Researcher: The target is an XRE family transcriptional regulator from Pseudonocardia: MSELSEKIDALIVAAGRPSYDSIAREIKAAGGPTISAPYLWQLRTGARTNPTFQHLQALATYFSGKLNVPITLSYFEASTPVDQPWRDAEDANRLETLERQLAEEREMSAKLADRGVRHFAGRYGSMSPEMQKKILAIADTLAETDEAESSTERDANSNS

The starting nanobody, numbered sequentially, is: EVQLVESGGGLVQPGGSLRLSCAASGFTSSIDSMAWFRQAPGKEREFVAESIRGRKPRYGASVVGRFTMSRDDSKNTVYLQMNSLRAEDTAVYYCAAEGAGVDSSGVDYWGQGTLVTVSS

In silico complex, binder last:
């Protein structure tokens, strides 16, 4: 079985094994080219290995819709693994989940810092004017130090 | 010399049954894929059934539940049991096989066909 035929077979199996006539009919109904059932059988079995660009694009579009996974012409290249579209979709979902979790952690950290500011403000407001002046001076010193240190973390995600 | 020979066609009444055979010879290696197609006058060739080694048989929507394909690998022969025949099943039935050792650039093997007539 050729690598193209293996990919056609994998797509048909994943789509619930629609008949060749059904595939041909739906491609035509969607405005695609006329493709015969014998032609599809030949592609799936490896008896035909050089389909036209138009036919490959029509198949990619059909299976993208059936599987709700982006299938493009690059999928049919010999170097592309048979399961690549499903692995890519799974990886994208994992990345989205991790990004959402990170955003939630950053938001929570910001809320905790803000709550700390409010707590500090309440305590500050009940201090004597002399103590308030001392606290502000210390805070200015600490804020300058923190700004210098925090600038180094934004580049942690850049790769060497 | 590669040959696919269909047999078993004929005239049958609606509701009747026929069994088609396709014997493959002249192939230098085992045949993984065999199929039945049919062509009614003035129509395109339609998929009927396939047998791919290691997979379940598949059928065209118009024949599922009525036709059964089986395979005898020791004889390189496939069969098509056609039950509950209808006038719409009238066609020339062709056997097809994946070409062993053949360049994959669009060459395949087809029998000459066997005529099935379902006469009302």

Modeller: Every structure and binding outcome here is a computed prediction, not a measurement.

Researcher: What do the binder substitutions S33->T in CDR1 and E50->L in CDR2 do?

Modeller: The starting baseline has no reliable placement on the target, so its contacts are unknown. The calculation disfavors this candidate. Adding a methyl group and removing an acid leaves the placement uncertain.

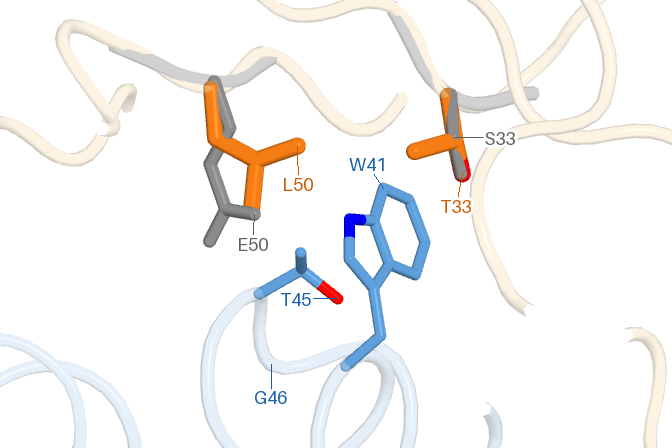
E50->L and S33->T near target W41, T45 and G46, baseline overlaid on the candidate's pose, with old side chains gray, new ones orange and target residues blue. Throughout, dashed lines are the polar contacts of just the one model drawn; the text goes by what most predictions agree on, which may be fewer bonds.

Researcher: What about A35->L in CDR1, with A97->L and V107->W in CDR3?

Modeller: These larger hydrophobic side chains are disfavored, and no dependable contacts explain why.

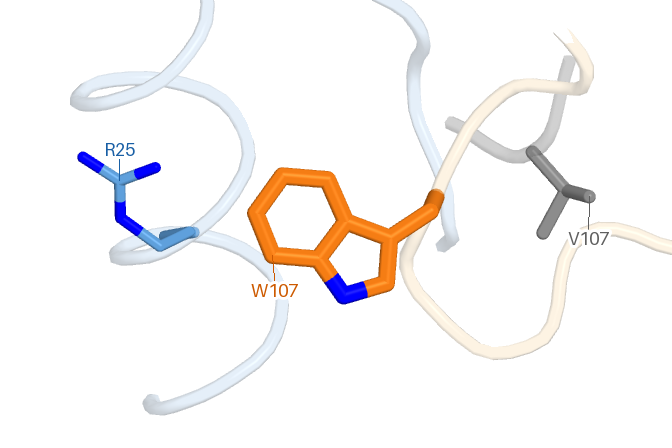
V107->W near target R25, baseline overlaid on the candidate's pose.

Researcher: And R58->Y in CDR2, with E98->D and S104->A in CDR3?

Modeller: That removes a positive charge, shortens an acid and drops a hydroxyl. It is disfavored, with the docking still unresolved.

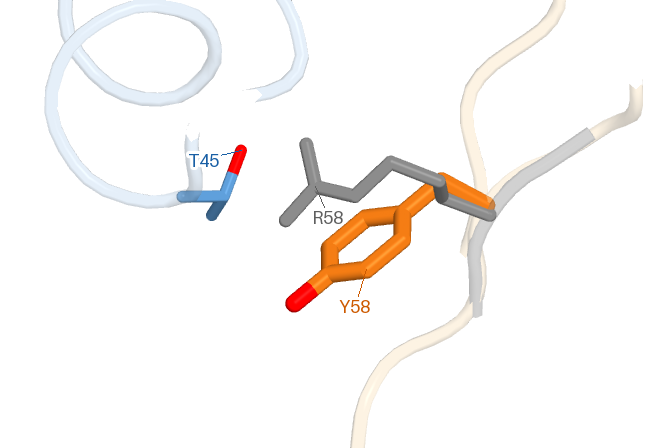
R58->Y near target T45, baseline overlaid on the candidate's pose.

Researcher: How about E50->G, R58->K and, in CDR3, S105->T?

Modeller: Losing the acid alongside two conservative substitutions is disfavored. No trustworthy interface emerges.

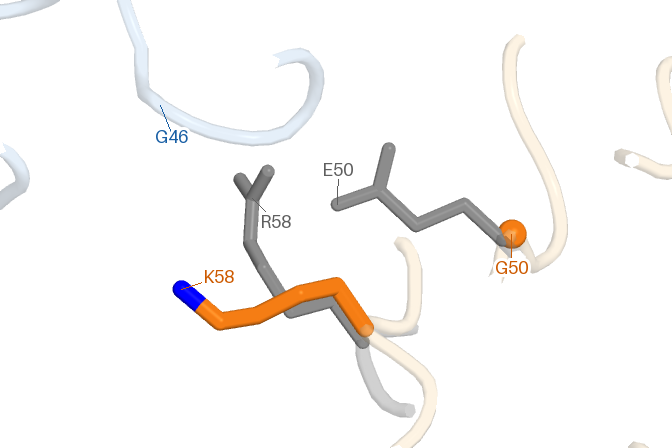
R58->K and E50->G near target G46, baseline overlaid on the candidate's pose.

Researcher: Suppose R58->K comes with A96->L, S105->N and G106->H in CDR3?

Modeller: The calculation disfavors this bulkier loop, without a settled pose to suggest a reason.

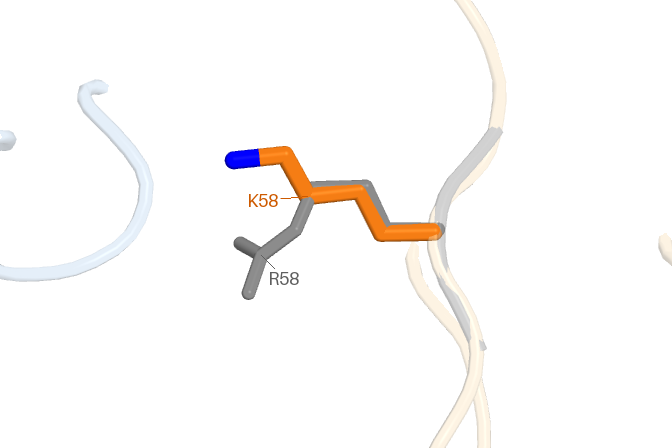
R58->K, baseline overlaid on the candidate's pose, with no target residue close enough to draw.

Researcher: What of R58->H, A96->P, S104->A and G106->A?

Modeller: This candidate is disfavored. Gaining proline and losing glycine may stiffen CDR3, but the binder's position remains doubtful.

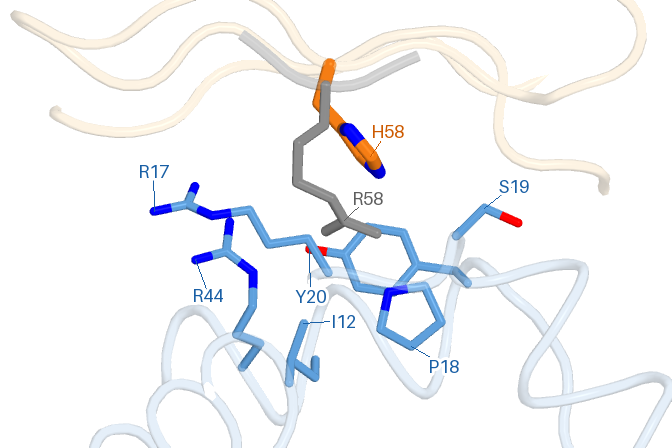
R58->H near target R17, Y20 and R44.

Researcher: And G101->L, S105->T, G106->I and D108->A, all in CDR3?

Modeller: The calculation strongly favors this over the starting design, making it the baseline. The pose is now credible: binder I106 rests against target G46 and A47, and binder A108 against target W41 and Q42. Binder L101 and T105 make no consistent contact. Isoleucine probably covers exposed surface, while alanine may avoid burying a charge beside tryptophan, though no substitution is isolated.

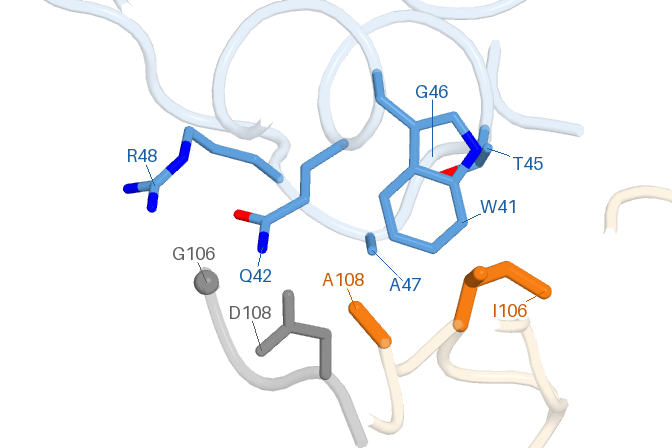
D108->A and G106->I near target W41, Q42, G46 and A47.

Researcher: What happens with I52->R, K56->S and R58->E in CDR2?

Modeller: Binder I52 lies against target R44, and binder K56 has a backbone hydrogen bond to target R17. Binder R58 touches target R17 and Y20 and hydrogen-bonds to Y20 and the P18 backbone, but sits near the positive charges of target R17 and R44.

The candidate is favored and becomes the baseline. Binder E58 forms salt bridges with both those arginines. Binder R52 pairs with target D9, though close to target R44, and binder S56 has no stable contact. Elsewhere, binder A35 meets target W41, binder R55 approaches target R17, and binder F47 trades contact with target S19 for a backbone hydrogen bond to target D21. Turning repulsion into attraction plausibly helps, but the three substitutions share the credit.

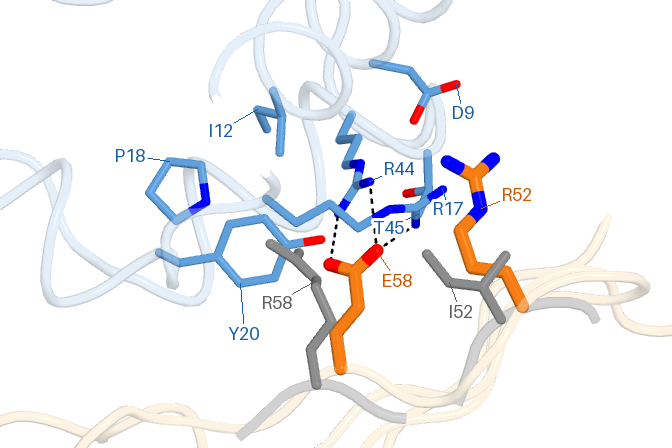
R58->E and I52->R near target D9, R17 and R44.

Researcher: How do S33->L and I106->Y fare?

Modeller: Binder S33 hydrogen-bonds to target W41, and binder I106 covers target G46 and A47. The pair is strongly disfavored, and the pose becomes unreliable. Leucine's side chain cannot hydrogen-bond, and tyrosine may fit poorly; either could be responsible.

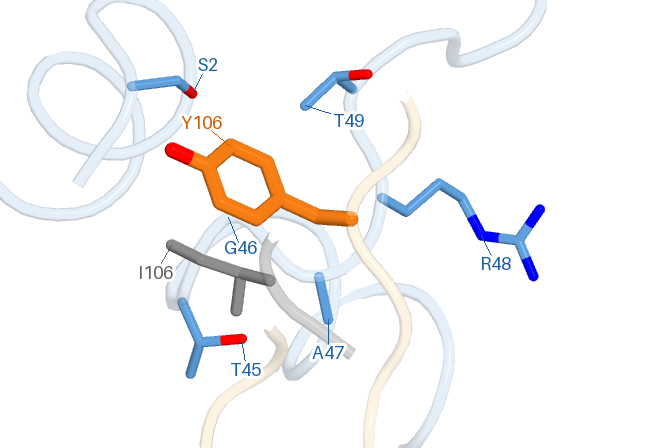
I106->Y near target G46 and A47.

Researcher: What about E50->K, R52->W and A96->S?

Modeller: Binder E50 hydrogen-bonds to target Y20 and W41 and forms a salt bridge with target R44. Binder R52 pairs with target D9, and binder A96 touches target W41. The calculation heavily disfavors the candidate and no longer places it with confidence. Lysine would face a positive arginine, a likely penalty, although the other substitutions may contribute.

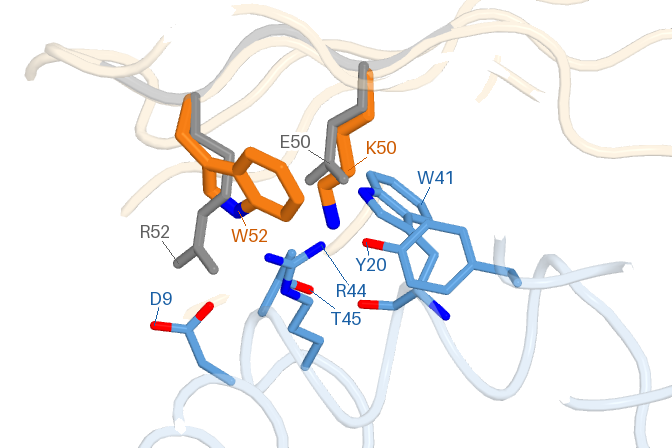
E50->K and R52->W overlaid on the baseline's pose, near target D9, Y20, W41 and R44.

Researcher: And A35->R, R52->H and A96->L?

Modeller: Both binder alanines sit against target W41, while binder R52 bridges to target D9. This is strongly disfavored, leaving no dependable interface. Crowding around the tryptophan is one possible cause, and losing the salt bridge another.

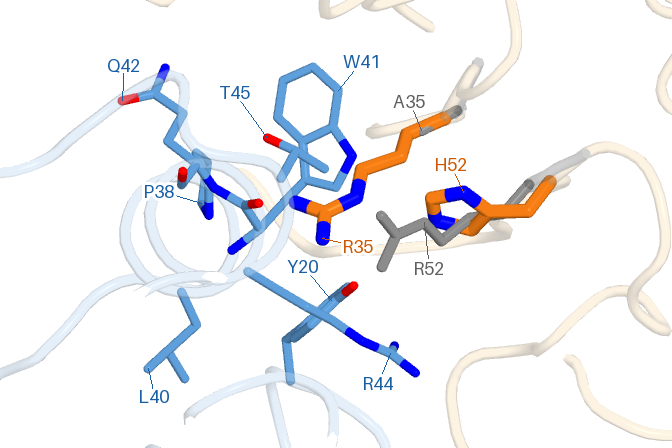
R52->H and A35->R overlaid on the baseline's pose, near target Y20, W41 and R44.

Researcher: What do E98->P and A100->R do in CDR3?

Modeller: Binder E98 touches target T45, while binder A100 has no lasting contact. The calculation favors the pair, and both join the baseline. Binder P98 contacts target W41 as well as T45, and binder R100 only grazes target M1. Binder R52 loses its bridge to target D9 and settles against target R44. Proline may add nonpolar packing and steady the loop, but its effect is not separated from the arginine's.

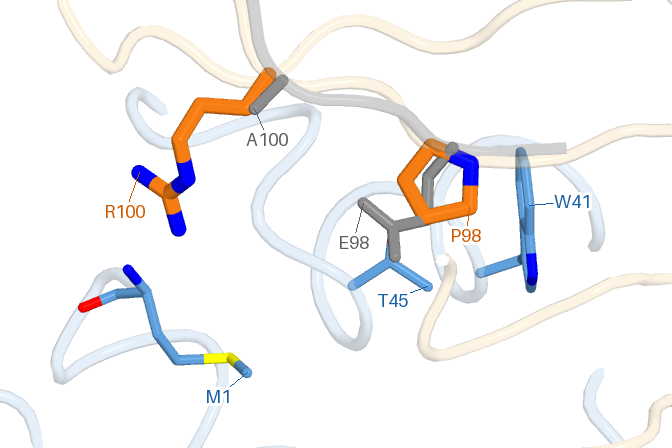
E98->P and A100->R near target M1, W41 and T45.

Researcher: How about S56->D and Y59->R in CDR2?

Modeller: In this baseline, binder S56 has a backbone hydrogen bond to target R17, and binder Y59 brushes target S19. The calculation is about neutral, so the baseline stays. Binder D56 and R59 only skim those same partners, suggesting that neither new charge is well placed to pair.

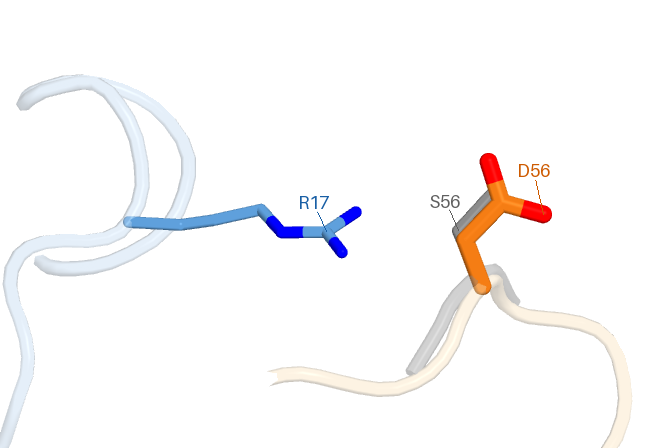
S56->D near target R17.

Researcher: And R55->L and S56->E in CDR2, with A96->K and P98->F?

Modeller: Binder R55 now supplies the salt bridge to target D9, while lying near target R44. Binder S56 bonds to target R17, binder A96 and P98 touch target W41, and that proline also meets target T45. The candidate is sharply disfavored, its placement uncertain. Losing the bridge or crowding the tryptophan could explain it.

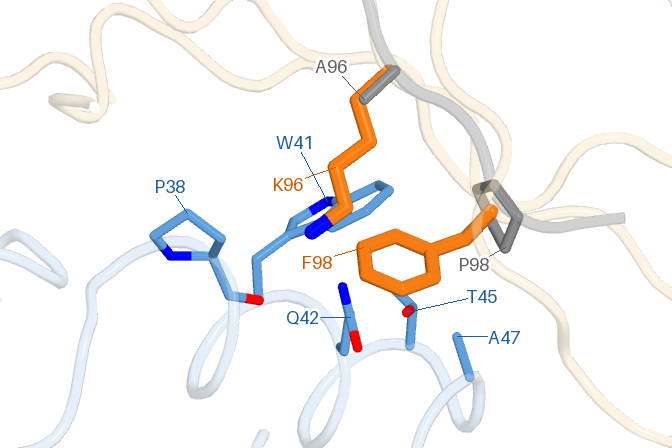
P98->F and A96->K overlaid on the baseline's pose, near target P38, W41 and T45.

Researcher: What of A35->Y, R55->Q and R100->F?

Modeller: Binder A35 contacts target W41, binder R55 pairs with target D9, and binder R100 just reaches target M1. The calculation strongly disfavors this set and yields no reliable pose. Tyrosine may be too large beside the tryptophan, and neutral glutamine cannot form a salt bridge.

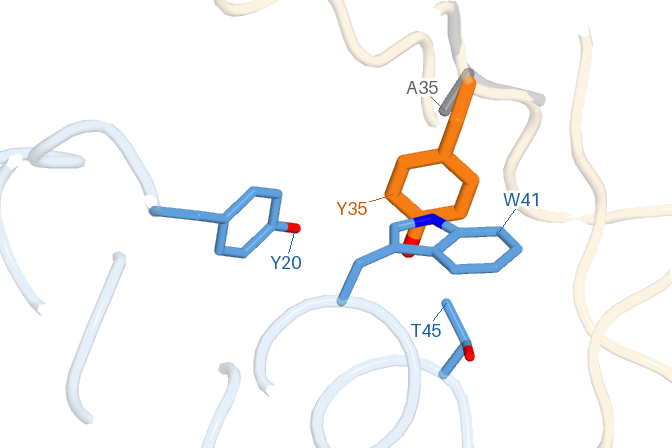
A35->Y overlaid on the baseline's pose, near target Y20, W41 and T45.

Researcher: Which design comes out best overall?

Modeller: The one carrying I52->R, K56->S, R58->E, E98->P, A100->R, G101->L, S105->T, G106->I and D108->A. It is strongly favored over the start, with a confidently predicted interface: EVQLVESGGGLVQPGGSLRLSCAASGFTSSIDSMAWFRQAPGKEREFVAESRRGRSPEYGASVVGRFTMSRDDSKNTVYLQMNSLRAEDTAVYYCAAPGRLVDSTIVAYWGQGTLVTVSS

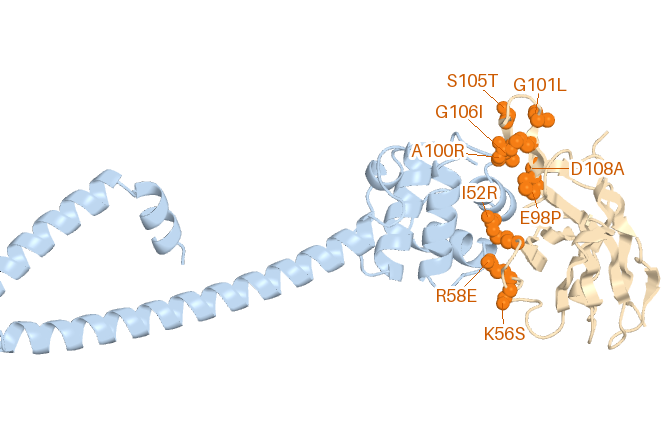
The final complex, target pale blue and binder pale orange, with side chains that differ from the start as orange spheres.

Researcher: So what does this target want from a binder?

Modeller: The predictions favor a close fit around target W41: small binder residues A35, A96, P98 and A108, a hydrogen bond from binder S33, and the framework aromatics F37 and W110, which also cover target P38. Beside this patch, aliphatic binder I106 suits target G46 and A47, and aromatic binder F47 lies against target Y20.

They also favor complementary charges: acids at binder positions 50 and 58 facing target R44, the latter reaching target R17 too, and a CDR2 arginine, here R55, for target D9.

Candidates that put bulk at binder positions 35 or 96, remove the acid at 50, or replace binder S33, R55 or I106 are disfavored. Those are the substitutions to avoid, although each comes with others, so its individual cost remains an inference.